# Mutating a minibinder against a bacterial Rrf2 family transcriptional regulator

The site on this bacterial Rrf2 family transcriptional regulator mixes nonpolar and charged chemistry. One helix presents proline, alanine and methionine among arginines and a lysine, and a loop adds a tryptophan. A binder has to cover the nonpolar surface while leaving the charged groups access to water or to polar partners.

Target sequence: MTGEFAIAVHAIVYLNHKRSYLSSEALAKNICTNPARVRMVMSKLKRGGIILTREGAAGGYAVREGVSDLSLLEVAETVGTTFVGSAWRSGDSDMKCLVASGMADVMDGFYSEMDGLCRSYLSKVHISDVEEMIFKGKGDLDACGRGD

Starting minibinder, 94 residues: NNFLRRRRADQELLRRLRRQMRRIMEKLREYVEENFEEEKAEKILKFLNEFLELFEEAEDAEEFKEQAEFFREFLEEEHGIDEFEGEIEEIINQ

All structures and binding changes described here are computational predictions, not experimental observations. Each round mutates the parent sequence, meaning the best design up to that point.

Round 1. F70Y adds a hydroxyl to binder Phe70, which lies in helix 3 and rests against target Arg39, Met40 and Ser43. The result is a large predicted loss, and the parent sequence stays. Tyr70 still meets Arg39 and Met40 but leaves Ser43, and binder Phe74 loses contact with Arg39. There may be too little room for the hydroxyl, so that accommodating it disturbs the neighbouring packing.

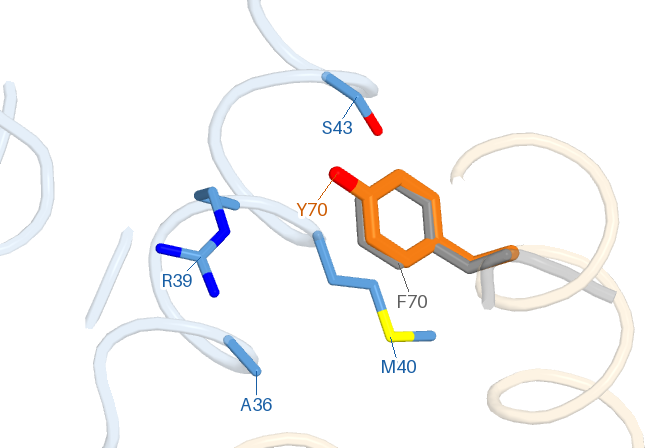
F70Y is shown with the old side chain in gray, the new one in orange, and target Ala36, Arg39, Met40 and Ser43 in blue. Only one of the repeated predictions is pictured each time, with dashes for its possible hydrogen bonds; a bond that most other predictions lack is treated as absent in the text.

Round 2. In helix 2, L54P replaces a binder leucine that touches target Ala36 and Arg37. The mutation is predicted to be severely damaging and is discarded. No reliable bound arrangement emerges, so new contacts cannot be assigned. Proline lacks the amide hydrogen used in helical hydrogen bonding, and it probably distorts helix 2 as well as removing leucine's nonpolar surface.

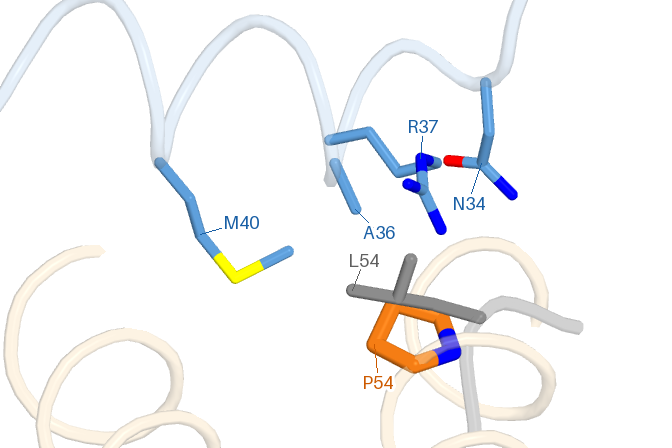
L54P is shown with target Asn34, Ala36, Arg37 and Met40.

Round 3. F3W enlarges the ring of binder Phe3, a helix 1 residue lying against Trp88 in a target loop. Predicted binding is essentially unchanged, so phenylalanine stays. Trp3 contacts the same tryptophan, and its extra aromatic surface appears to add little.

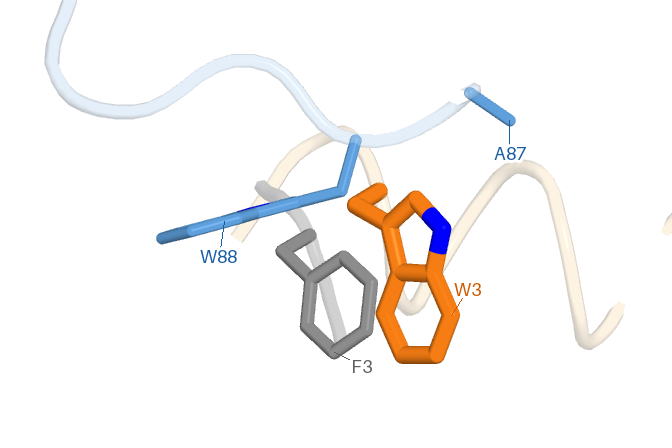
F3W is shown beside target Ala87 and Trp88.

Round 4. E50M removes the charge of binder Glu50 in helix 2. This glutamate makes a backbone hydrogen bond to target Asn34, touches Pro35 and forms a salt bridge with Arg39, while sitting near the like charge of target Glu25. A large predicted loss follows, and the mutation is dropped. The variant cannot be placed on the target with confidence. One possibility is that this position, close to a basic helix, needs an acidic or at least polar side chain.

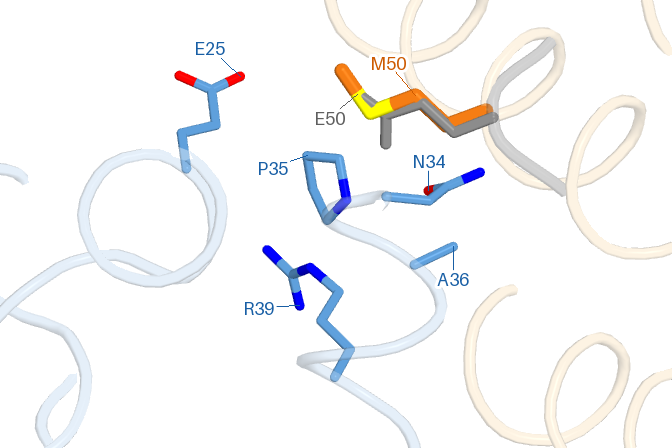
E50M is shown among target Glu25, Asn34, Pro35, Ala36 and Arg39.

Round 5. F70H puts a smaller, more polar ring where binder Phe70 covers target Arg39, Met40 and Ser43. Histidine is predicted to be highly damaging, and the parent sequence is retained. The modelled complex is too uncertain to supply contacts. Histidine is costlier to remove from water than phenylalanine, which plausibly makes it a poor partner for methionine and the hydrocarbon stem of arginine.

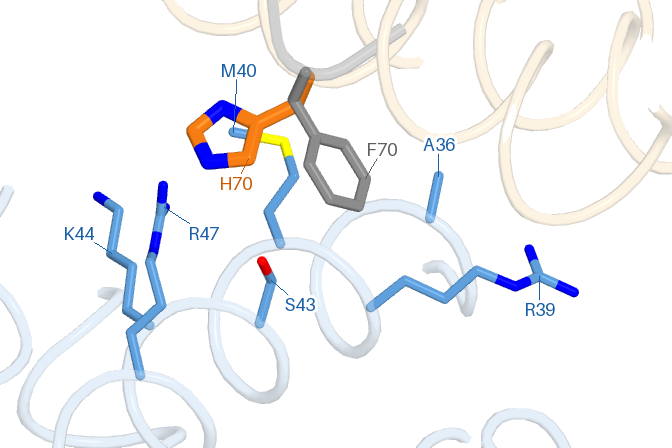
F70H is shown with target Ala36, Arg39, Met40, Ser43, Lys44 and Arg47.

Round 6. F70R exchanges the same binder ring, again in contact with target Arg39, Met40 and Ser43, for a flexible, positively charged side chain. The predicted loss is large, so Phe70 remains. Here too no dependable binding geometry is found. Arginine probably gives up the ring's nonpolar fit while bringing positive charge to an already basic surface.

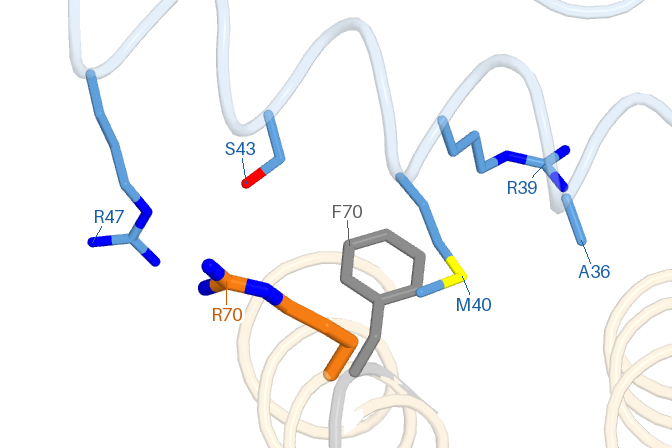
F70R is shown with target Ala36, Arg39, Met40, Ser43 and Arg47.

Round 7. F47W substitutes tryptophan for binder Phe47, which leans on target Arg39 from helix 2. This is predicted to be strongly damaging and is not kept. Trp47 still lies against Arg39, so the contacts alone do not explain the result. The larger ring may crowd the arginine or restrict its access to water.

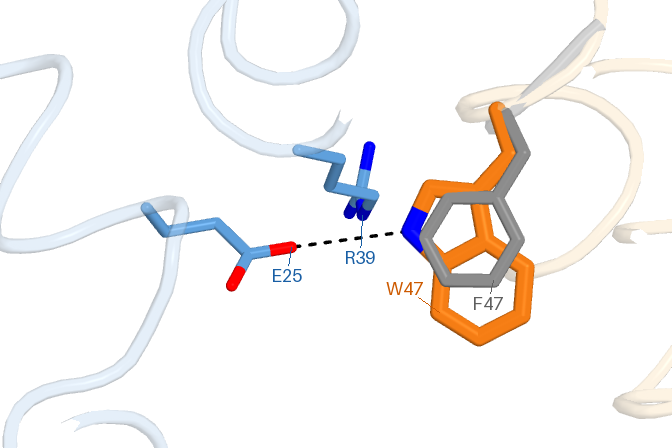
F47W is shown near target Glu25 and Arg39.

Round 8. F47Q replaces that same binder ring beside target Arg39 with a neutral, polar amide. The outcome is a predicted gain, and the variant becomes the parent sequence. Gln47 only grazes Arg39, and the salt bridge between binder Glu63 and target Arg37 disappears, so added contact does not account for the gain. Taken with F47W, the result suggests that a slimmer, more polar side chain suits the surroundings of Arg39 better than a bulky aromatic one.

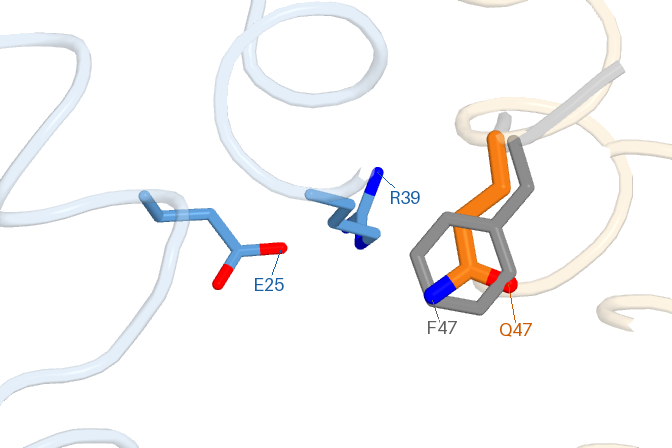
F47Q is shown near target Glu25 and Arg39.

Round 9. F74I places a branched aliphatic side chain in helix 3, where binder Phe74 contacts target Arg39. It brings a predicted loss and is set aside. Ile74 hardly reaches the arginine. Binder Glu78 gains a salt bridge to Arg39 while binder Glu50 loses its own, and binder Asn2 no longer hydrogen-bonds to target Asp92. The flat ring likely supports the arginine in a way that the shorter isoleucine cannot.

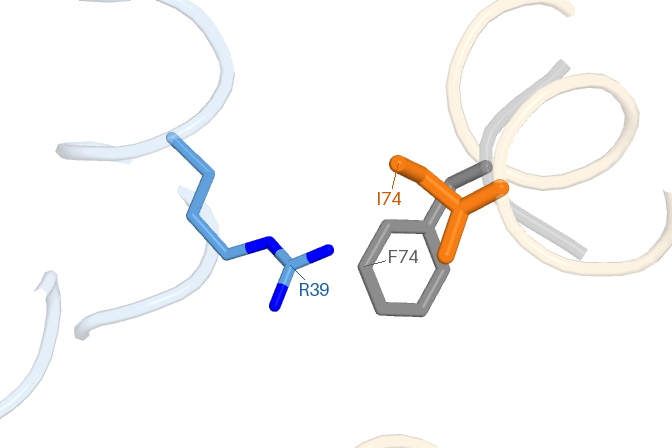
F74I is shown next to target Arg39.

Round 10. N49S shortens binder Asn49, a helix 2 residue with no persistent target contact. The mutation is predicted to be tolerated, with no clear benefit, and the parent sequence stands. Ser49 likewise finds no lasting partner, as might be expected for an exchange of small polar residues outside the contact surface.

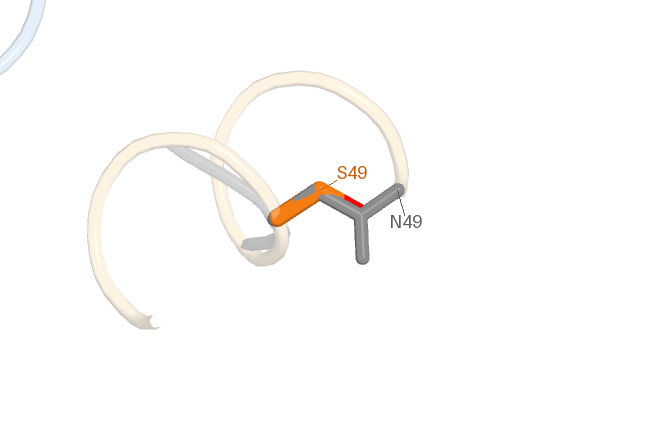
N49S is shown with no target residue close enough to be drawn.

Round 11. F3V trades the ring of binder Phe3, which in the current parent sequence touches target Ala87 and Trp88, for a small branched side chain. There is no appreciable predicted change, and valine is not adopted. Val3 keeps the contact with Trp88 but not with Ala87, suggesting that the latter contributes little.

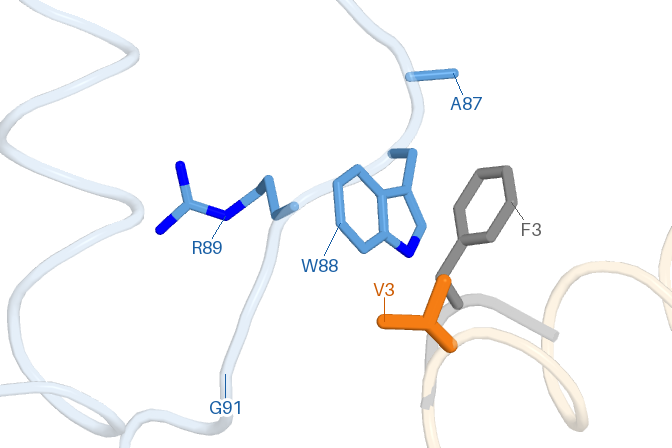
F3V is shown with target Ala87, Trp88, Arg89 and Gly91.

Round 12. E66R reverses the charge of binder Glu66, a helix 3 residue that lies against target Met40 and forms a salt bridge with Lys44. The reversal is predicted to be damaging, so glutamate stays. Arg66 has no such bridge and only brushes Met40. Replacing attraction to the lysine with repulsion is a likely cause, although the reduced packing may also matter.

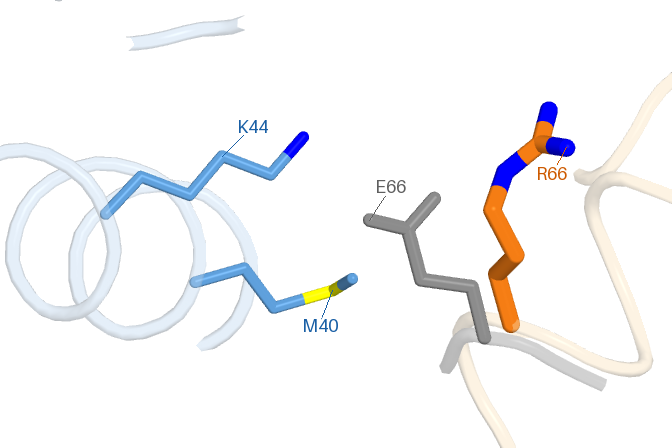
E66R is shown beside target Met40 and Lys44.

Round 13. F3W is now tested with Gln47 in place, where binder Phe3 contacts target Ala87 and Trp88. The predicted effect is neutral, leaving the parent sequence as it is. Trp3 rests on Trp88 alone, so the larger ring apparently finds nothing further to engage in this loop.

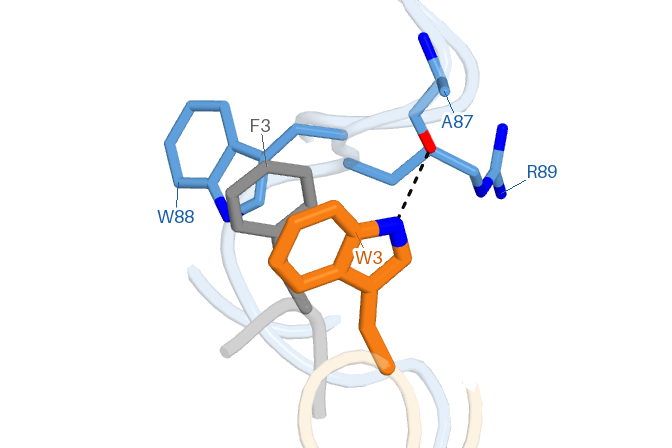
F3W is shown with target Ala87, Trp88 and Arg89.

Round 14. F3A cuts binder Phe3 back to a methyl group, removing the ring that meets target Ala87 and Trp88. The truncation is predicted to be tolerated, but it offers no advantage and is not carried forward. Ala3 still touches Trp88. Since alanine, valine and tryptophan all perform about as well as phenylalanine, side-chain size seems to matter little here.

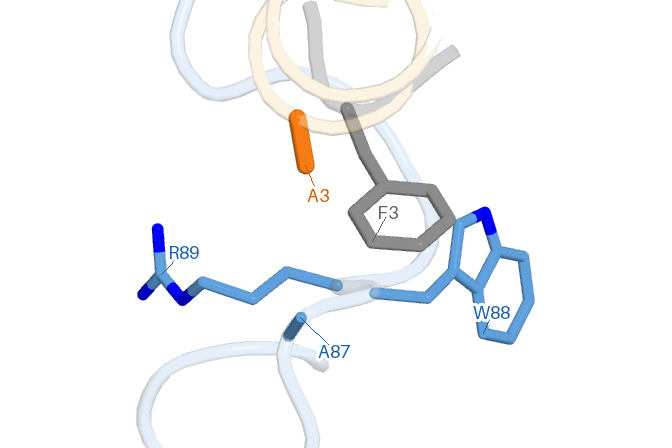
F3A is shown with target Ala87, Trp88 and Arg89, with the old binder superimposed on the new pose.

Round 15. E50D shortens binder Glu50 by one methylene and keeps its charge. The glutamate bridges to target Arg39, contacts Pro35, makes a backbone hydrogen bond to Asn34 and lies near Glu25. Aspartate is predicted to be advantageous and joins Gln47 in the parent sequence. Asp50 preserves the Asn34 and Pro35 interactions but has neither the salt bridge nor the close approach to Glu25. Elsewhere, binder Leu54 gains contact with target Met40, and binder Asn2 loses its hydrogen bond to target Asp92. Less repulsion and better seating of helix 2 may outweigh the lost bonds. The missing Arg39 bridge is therefore unlikely to be the whole explanation for E50M.

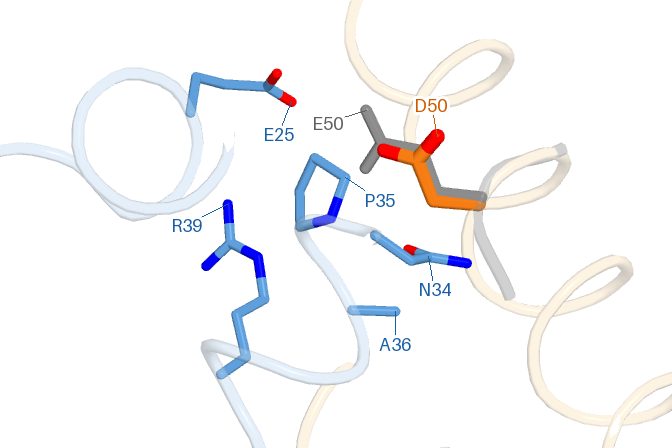
E50D is shown among target Glu25, Asn34, Pro35, Ala36 and Arg39.

Round 16. F51S introduces a small polar residue in helix 2, where binder Phe51 covers target Ala36. A predicted loss results, and phenylalanine is retained. Ser51 makes only marginal contact with Ala36 and Arg39. Binder Leu54 parts from target Met40, and binder Glu57 loses a salt bridge to target Arg37. Meanwhile, binder Asn2 regains its hydrogen bond to target Asp92, and binder Glu73 pairs with target Arg47. The binder appears to shift, with the new polar contacts failing to make up for the lost packing.

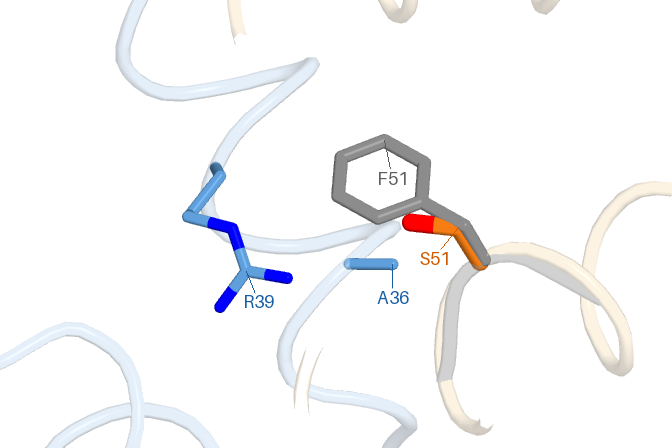
F51S is shown beside target Ala36 and Arg39.

Round 17. F3W is applied to the parent sequence carrying F47Q/E50D, in which binder Phe3 touches target Trp88. Predicted binding stays about level, and the mutation is not kept. Trp3 contacts both Ala87 and Trp88 and donates a hydrogen bond to the Ala87 backbone. That bond may simply replace one with water, which would fit the indifference of this position to every substitution tested.

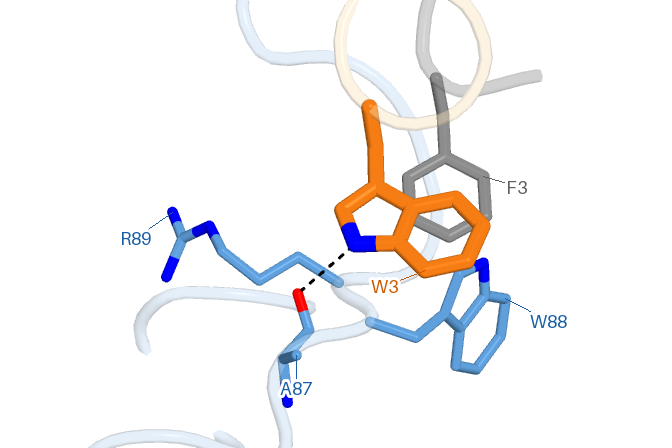
F3W is shown alongside target Ala87, Trp88 and Arg89.

The best design overall is F47Q/E50D, which shows a large predicted gain over the starting minibinder and has a confidently modelled interface.

Final sequence: NNFLRRRRADQELLRRLRRQMRRIMEKLREYVEENFEEEKAEKILKQLNDFLELFEEAEDAEEFKEQAEFFREFLEEEHGIDEFEGEIEEIINQ

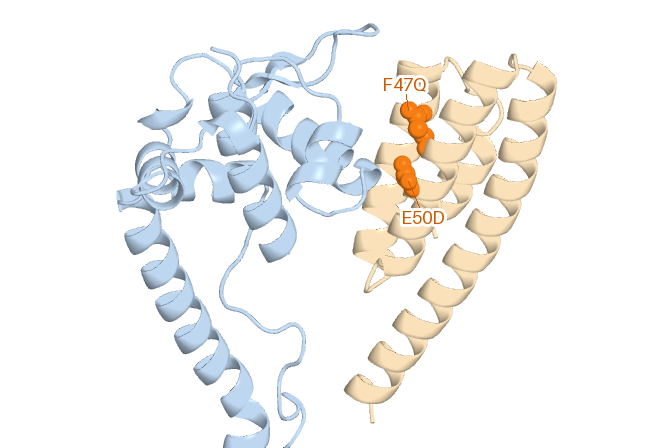
The whole final complex is shown with the target in pale blue, the binder in pale orange and the side chains changed by F47Q/E50D as orange spheres.

The predictions favor a binder whose helices 2 and 3 lay nonpolar side chains over the target helix from Pro35 to Lys44. Binder Phe70 covers target Arg39, Met40 and Ser43, and is strongly preferred to tyrosine, histidine or arginine. Binder Phe51 on target Ala36 and binder Phe74 on target Arg39 both do better than the smaller residues tested. Binder Leu54 spans target Ala36, Arg37 and Met40, although the proline variant cannot separate the value of its side chain from that of an intact helix.

Around this core, the predictions favor polar and acidic residues: on the binder, glutamine at 47, the short aspartate at 50, and glutamate at 66 opposite target Lys44. Binder Glu57 also pairs with target Arg37, though its contribution is untested. Binder position 3 accepts side chains from alanine to tryptophan, and position 49 accepts serine, all without predicted benefit. The changes to avoid are added aromatic bulk at 47, methionine at 50, proline at 54, removal of the rings at 51 and 74, and positive charge at 66 or 70. Additional contacts are an unreliable guide on this surface, since both retained mutations give up a salt bridge and still improve predicted binding.